Mutations in a minibinder designed against a RelB/DinJ family antitoxin

The target was a type II toxin-antitoxin system RelB/DinJ family antitoxin from Kosakonia.

Target sequence: MPLVNIRIDDELKAEADVVYKELNITATEAITQLYRFVVQYRRLPFNDPYWVLLNLKEAVSKAADQALKLNNAHLQGKAISKEDVKKAKRFFDGTNRLLEDNYDVVRSAWGGYIPQPWVNVANAMKGLSYMVSMNTTEQHDGVFIDADIHKAYDALQKNYIEISVMLESLNVRH

Starting minibinder sequence: MEEILSRLSPENARKLKRFMKDIEWFVKEAKASGASPEEIRENLEILVIVAKQFLRKNGILSEDED

Computed backbone of the complex, before any changes:
Amino acid sequence: MPLVNIRIDDELKAEADVVYKELNITATEAITQLYRFVVQYRRLPFNDPYWVLLNLKEAVSKAADQALKLNNAHLQGKAISKEDVKKAKRFFDGTNRLLEDNYDVVRSAWGGYIPQPWVNVANAMKGLSYMVSMNTTEQHDGVFIDADIHKAYDALQKNYIEISVMLESLNVRH
Amino acid sequence: MEEILSRLSPENARKLKRFMKDIEWFVKEAKASGASPEEIRENLEILVIVAKQFLRKNGILSEDED
Repeated sequence: MPLVNIRIDDELKAEADVVYKELNITATEAITQLYRFVVQYRRLPFNDPYWVLLNLKEAVSKAADQALKLNNAHLQGKAISKEDVKKAKRFFDGTNRLLEDNYDVVRSAWGGYIPQPWVNVANAMKGLSYMVSMNTTEQHDGVFIDADIHKAYDALQKNYIEISVMLESLNVRH
Repeated sequence: MEEILSRLSPENARKLKRFMKDIEWFVKEAKASGASPEEIRENLEILVIVAKQFLRKNGILSEDED
């Protein structure tokens, strides 16, 4: 039976263990249920609006890390490995799907609209997805991205900062 | 737009149609959120860059057209 090792903040773990006891489950049972859910549904089970918004922000952050790697290679005129482009595409497409699936959560959090930073992030993320799917030239030693990624990356970074501030303002105290 | 779509493969025509829907979505939502026309144009340039490069690769737009 494989072992899962994770590092968790001591206070968070202690507080969660109290809740597990109240629910009459072990931490192992809770984590096992998470694994089963992910395998069956190919998504995380977190439906609380604040957690959904945090998950969106985290997905944007990880996609931005991929965009940075591609932007650096593009600026240097370097080919990008097919594996790296495929990885970046997975992150961009996955983040776009998460955003599209959760625009209703975003609207509900801010009075019926998608706020400008969220709209701009969605726009930049779609641009990145298109750039890796429609604006590439393959060669035997790698992939070149034909479009200028820099504008999309800058928009993503600028608006990610604003989203982080917005989530702090929205934060539901626990 | 119909003329451009007819010059593309079925796969590339579908990509362009999805792309145009995403532009429409962005403009609609940016207006609803209170963005100025200037702010909309600045962010829309991201998608314009993509479209221009796509059309150039498909022989629809010459290297010198904007």

All structures and changes in binding were predicted computationally, and none was measured in the laboratory.

The first mutant, E29I/A30G, ranked lower than the starting design. In the binder's second helix, E29 had formed a salt bridge with target R107 and rested against V119. Isoleucine instead touched target Y103, while glycine made no lasting contact. Either the lost charge pair or glycine's tendency to loosen a helix could have been responsible.

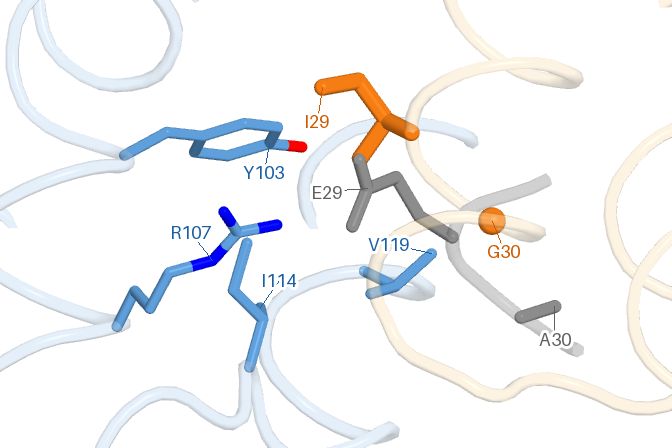
E29I/A30G near target Y103, R107 and V119, with old side chains in gray, new ones in orange and target residues in blue. In every panel, a dashed line is a polar contact in that particular model; the text counts only contacts that most of the models share.

E45D/V50F, in the third helix, was also a poorer predicted binder than the start. D45 gained a salt bridge with target K151, and F50 reached target G127, A147, I149 and A152 but lost valine's contact with Y130. The ring may have been too bulky for this site, although its effect was not isolated.

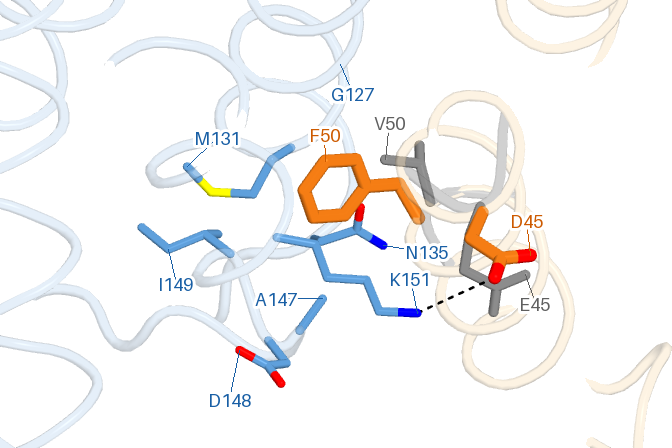
E45D/V50F among target G127, M131, A147 and K151.

E39M/I49V left the ranking essentially unchanged and was not kept. Methionine lay against target Q116, which the glutamate had only grazed, and the shorter side chain at binder position 49 touched target A147 in place of K151.

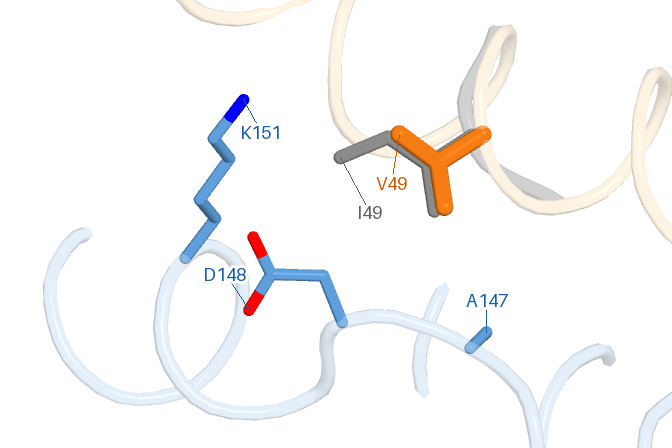
I49V beside target A147, D148 and K151.

A30L/F54V ranked far lower than the start. L30 made fuller contact with target V119, and V54, in the third helix, still touched target M134, so the contacts offered no clear explanation. Valine may have covered the methionine less well than an aromatic ring, or leucine may have crowded the interface.

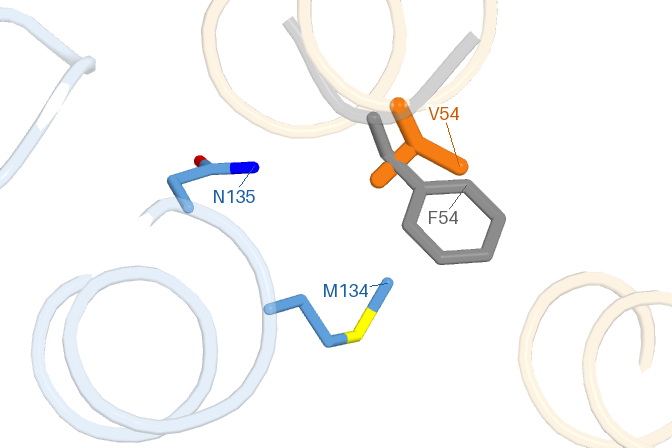
F54V beside target M134 and N135.

E29D/E39P/E45K was likewise a much poorer predicted binder. The shorter D29 no longer reached target R107, and binder D22 lost its salt bridge with target K126. K45 put a positive charge against target K151, while proline, still only skimming target Q116, may have distorted the third helix. Any of these could have contributed.

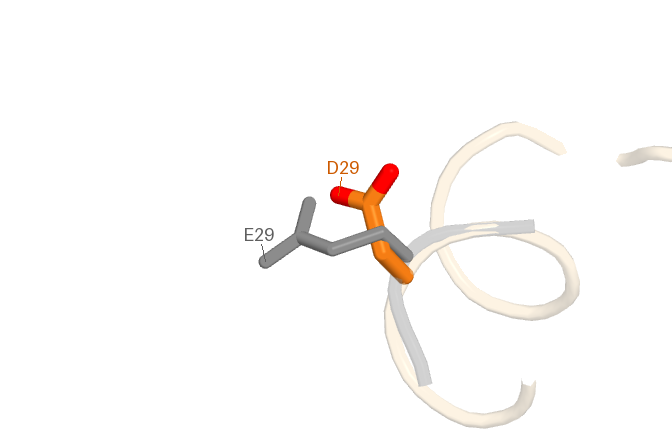
E29D, with the old binder laid onto the new pose.

V27L/Q53R ranked higher than the start and became the running best. Neither residue at binder position 27 made a stable target contact. R53 kept glutamine's contact with target A147 but lost its hydrogen bond to the D146 backbone, and binder E39 gained a hydrogen bond to target N120. These changes did not clearly explain the gain, which might reflect better internal packing by leucine or a positive charge near target D146 and D148.

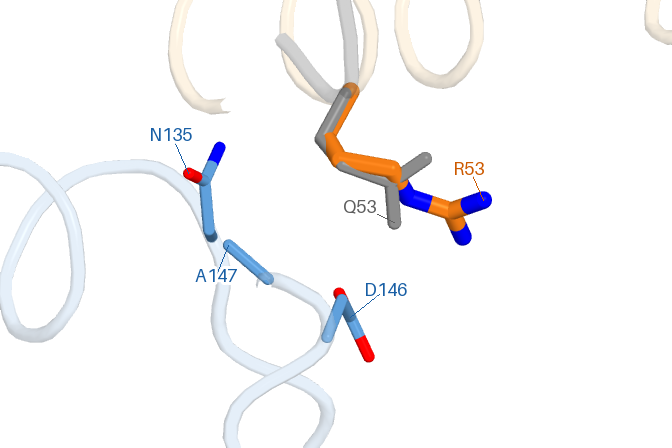
Q53R beside target N135, D146 and A147.

Adding L44Y/E45W/K57G to this running best gave a far poorer predicted binder. None of the new third-helix residues engaged the target consistently. L44 had only brushed target N123, but E45 had paired with target K151 and K57 had hydrogen-bonded to the backbone of target T136. Losing these polar links, or weakening the helix with glycine, may have caused the drop.

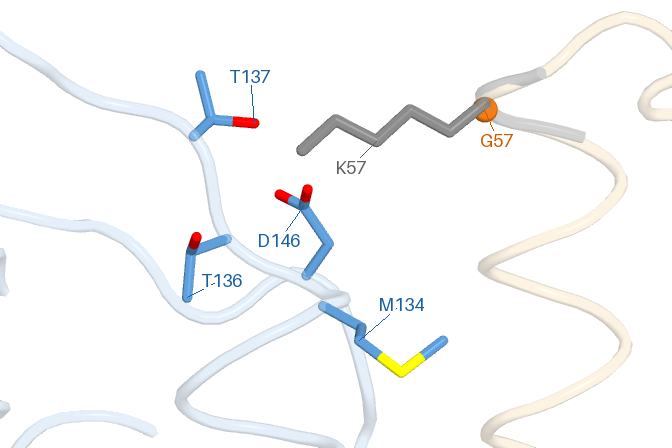
K57G near target M134, T136 and D146.

F26Y/S33A/V50I ranked level with the running best and was set aside. The tyrosine retained the ring's contacts with target V119 and N123 and added hydrogen bonds to Q116 and N120. A33 touched target Y113 in place of P115, while I50 reached target G127 but lost the backbone hydrogen bond to N135. Gains and losses may have cancelled.

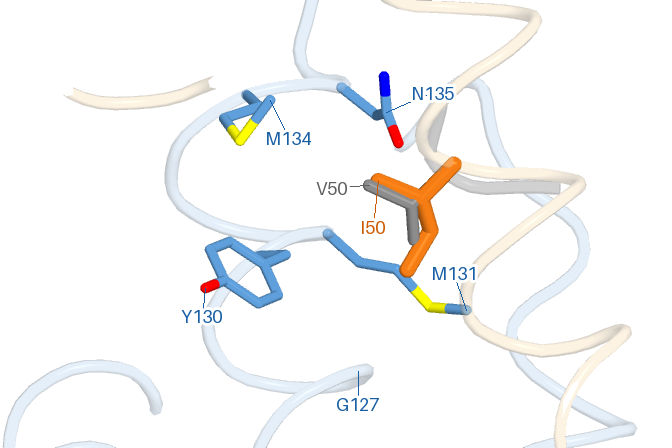
V50I among target G127, Y130, M131 and N135.

R14E/V50I also made no appreciable difference to the ranking and was not retained. Binder position 14 had no persistent target contact with either charge. I50 again reached target G127, this time preserving the bond to N135, which suggested that the site tolerated an extra carbon without benefiting from it.

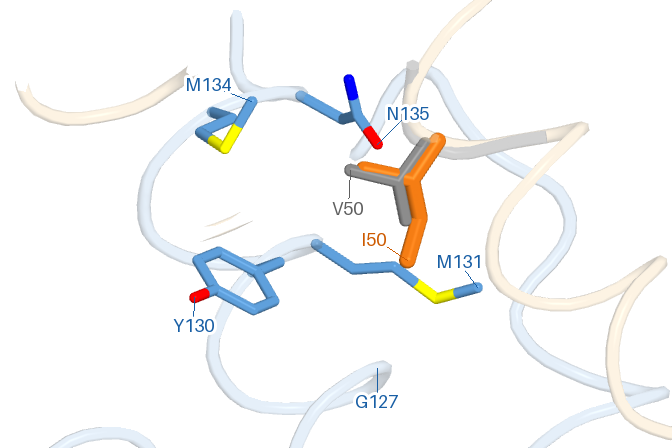
V50I with target G127, Y130, M134 and N135.

F19L/A30S/I49N was a better predicted binder, and all three mutations were carried forward. In the second helix, L19 kept the contact with target Y130, added a backbone hydrogen bond to it and touched M134. S30 hydrogen-bonded to target Q116, whereas alanine had merely grazed V119. N49 exchanged packing against target A147 and K151 for a hydrogen bond to D148, which also gained a salt bridge from binder R53. Polar side chains plausibly suited these polar neighbours, but no single mutation could be credited.

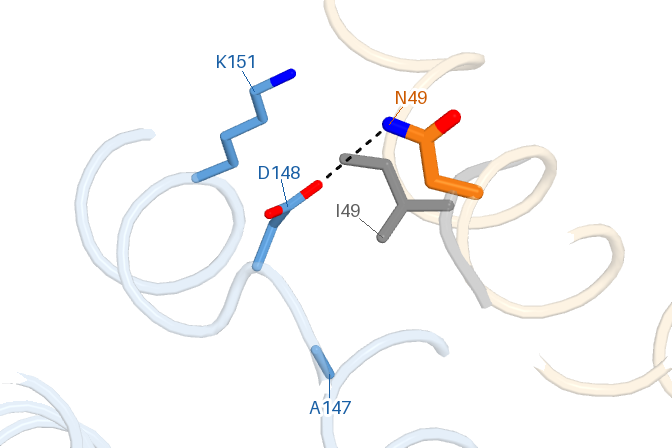
I49N beside target A147, D148 and K151.

Against the new running best, R18E/E29G/I46V ranked far lower. E18 kept a backbone hydrogen bond to target Y130 but lost arginine's packing against that residue. G29 gave up both target R107 and V119, and the smaller V46 held target K151 and A152 but not A124. As in the earlier replacements of E29, loss of its salt bridge accompanied a decline, though reduced packing may also have mattered.

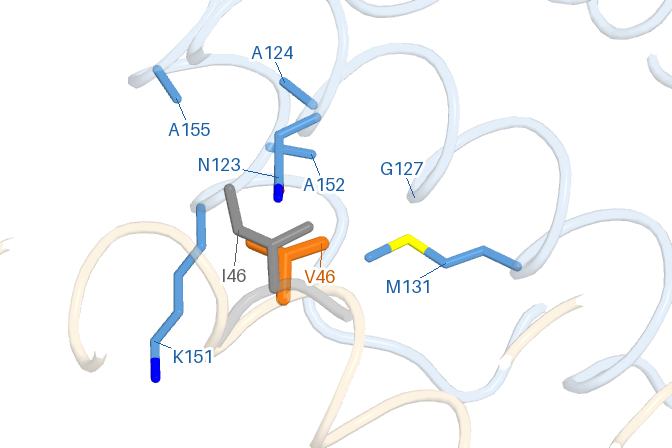
I46V among target A124, K151 and A152.

F26Y/S30A/N43G was comparable to the running best as a predicted binder and did not replace it. Y26 sat against target V119 and N123 as phenylalanine had, and A30 lost the hydrogen bond to target Q116. G43 no longer touched target N120 but kept the backbone bond to N123. The side chains of binder S30 and N43 thus appeared dispensable, at least alongside Y26.

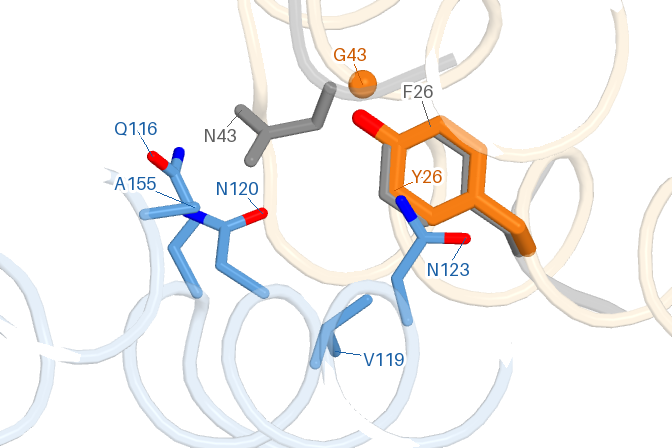
F26Y/N43G near target V119, N120 and N123.

L19F/N49I/R53Q, which restored three starting residues, ranked lower. F19 lost target M134 and the backbone bond to Y130, and I49 returned to target K151 at the expense of the bond to D148. Q53 remained against target D146 but lacked arginine's backbone hydrogen bond there and its salt bridges to both aspartates. A poorer match to this acidic loop was one possible cause, inseparable from the change at binder position 19.

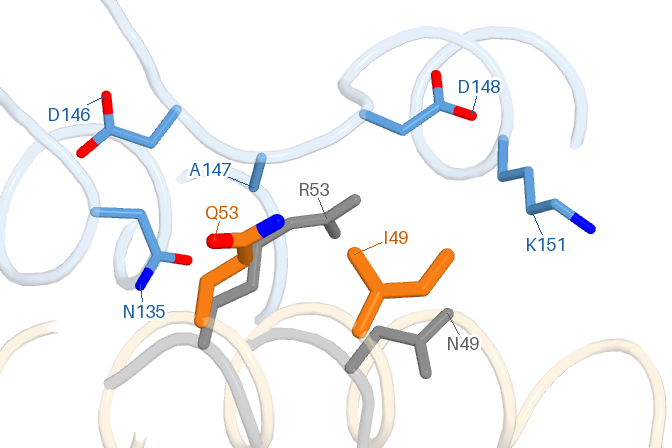
N49I/R53Q near target D146, D148 and K151.

With R18K/E45A the ranking stayed about the same, and the running best stood. K18 retained the backbone bond to target Y130 without arginine's packing, and A45 lost the salt bridge to target K151. Neither interaction seemed essential, which hinted that their loss had not driven the earlier large declines.

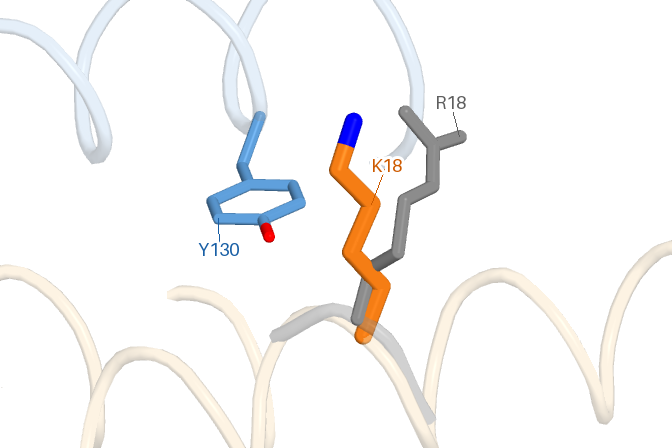
R18K beside target Y130.

E39S/R53I ranked on a par with the running best and was not adopted. S39 hydrogen-bonded to target Q116 instead of N120. I53 lay against target N135, D146 and A147 without arginine's salt bridges, while binder K57 paired with target D146, perhaps in compensation. Binder N49 also lost its bond to target D148, so this loop apparently accepted more than one arrangement.

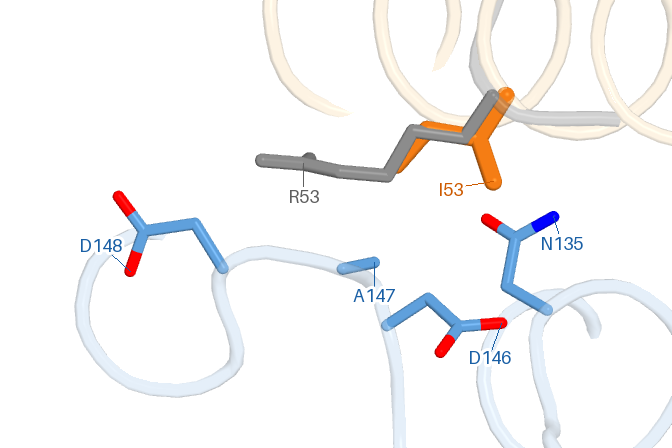
R53I beside target N135, D146, A147 and D148.

F26Y/S30A/V50I was neither a better nor a poorer predicted binder. Y26 added a hydrogen bond to target N120, A30 gave up the one to target Q116, and I50 again extended to target G127. This agreed with the other mutants carrying these conservative mutations.

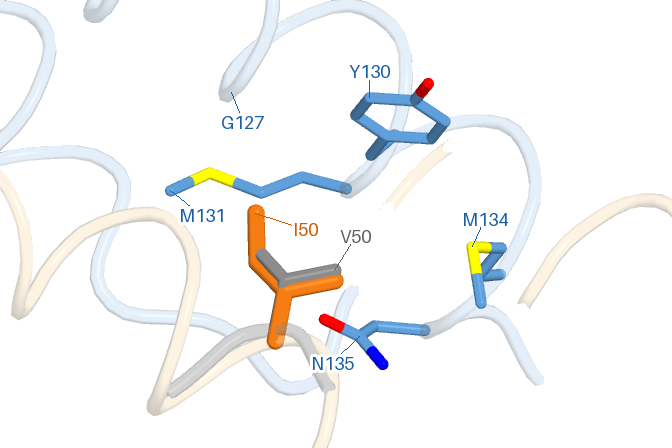
V50I against target G127, Y130, M131 and M134.

The best design overall therefore carried F19L/V27L/A30S/I49N/Q53R. It ranked higher than the start, and its interface was predicted with confidence.

Final sequence: MEEILSRLSPENARKLKRLMKDIEWFLKESKASGASPEEIRENLEILVNVAKRFLRKNGILSEDED

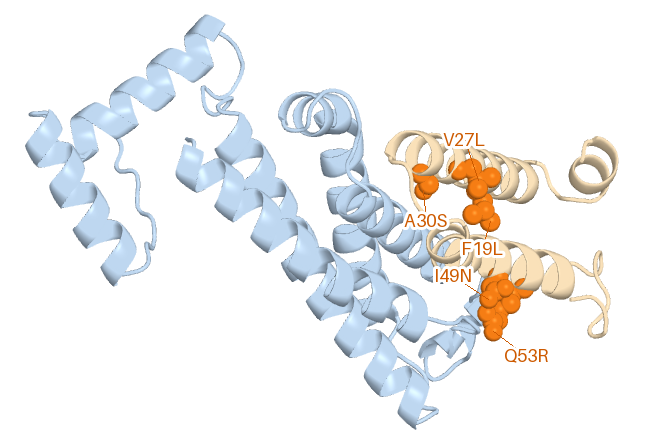
The final complex, with the target in pale blue, the binder in pale orange and the side chains that differ from the start as orange spheres.

The predictions favored a binder that engaged this target through two helices, although every mutant combined mutations and individual roles remained inferences. On the second helix, the most consistent preference was for glutamate at position 29, long enough to pair with target R107. Position 26 accepted phenylalanine or tyrosine against target V119 and N123, L19 covered target Y130 and M134, and position 30 accepted alanine or serine. Binder D22, paired with target K126, and binder W25, against target Y103, also belonged to the interface but were never varied.

On the third helix, the favored designs had isoleucine at 46 against target A124 and A152, valine or isoleucine at 50 against target Y130 and M131, phenylalanine at 54 against target M134, and lysine at 57 near target T136. Binder N49 and R53 suited the target's acidic loop, though their polar contacts were replaceable. The predictions argued against combinations that replaced E29, shrank I46, F54 or K57, put bulky residues at 30, 44, 45 or 50, or introduced proline at 39 together with a lysine facing target K151.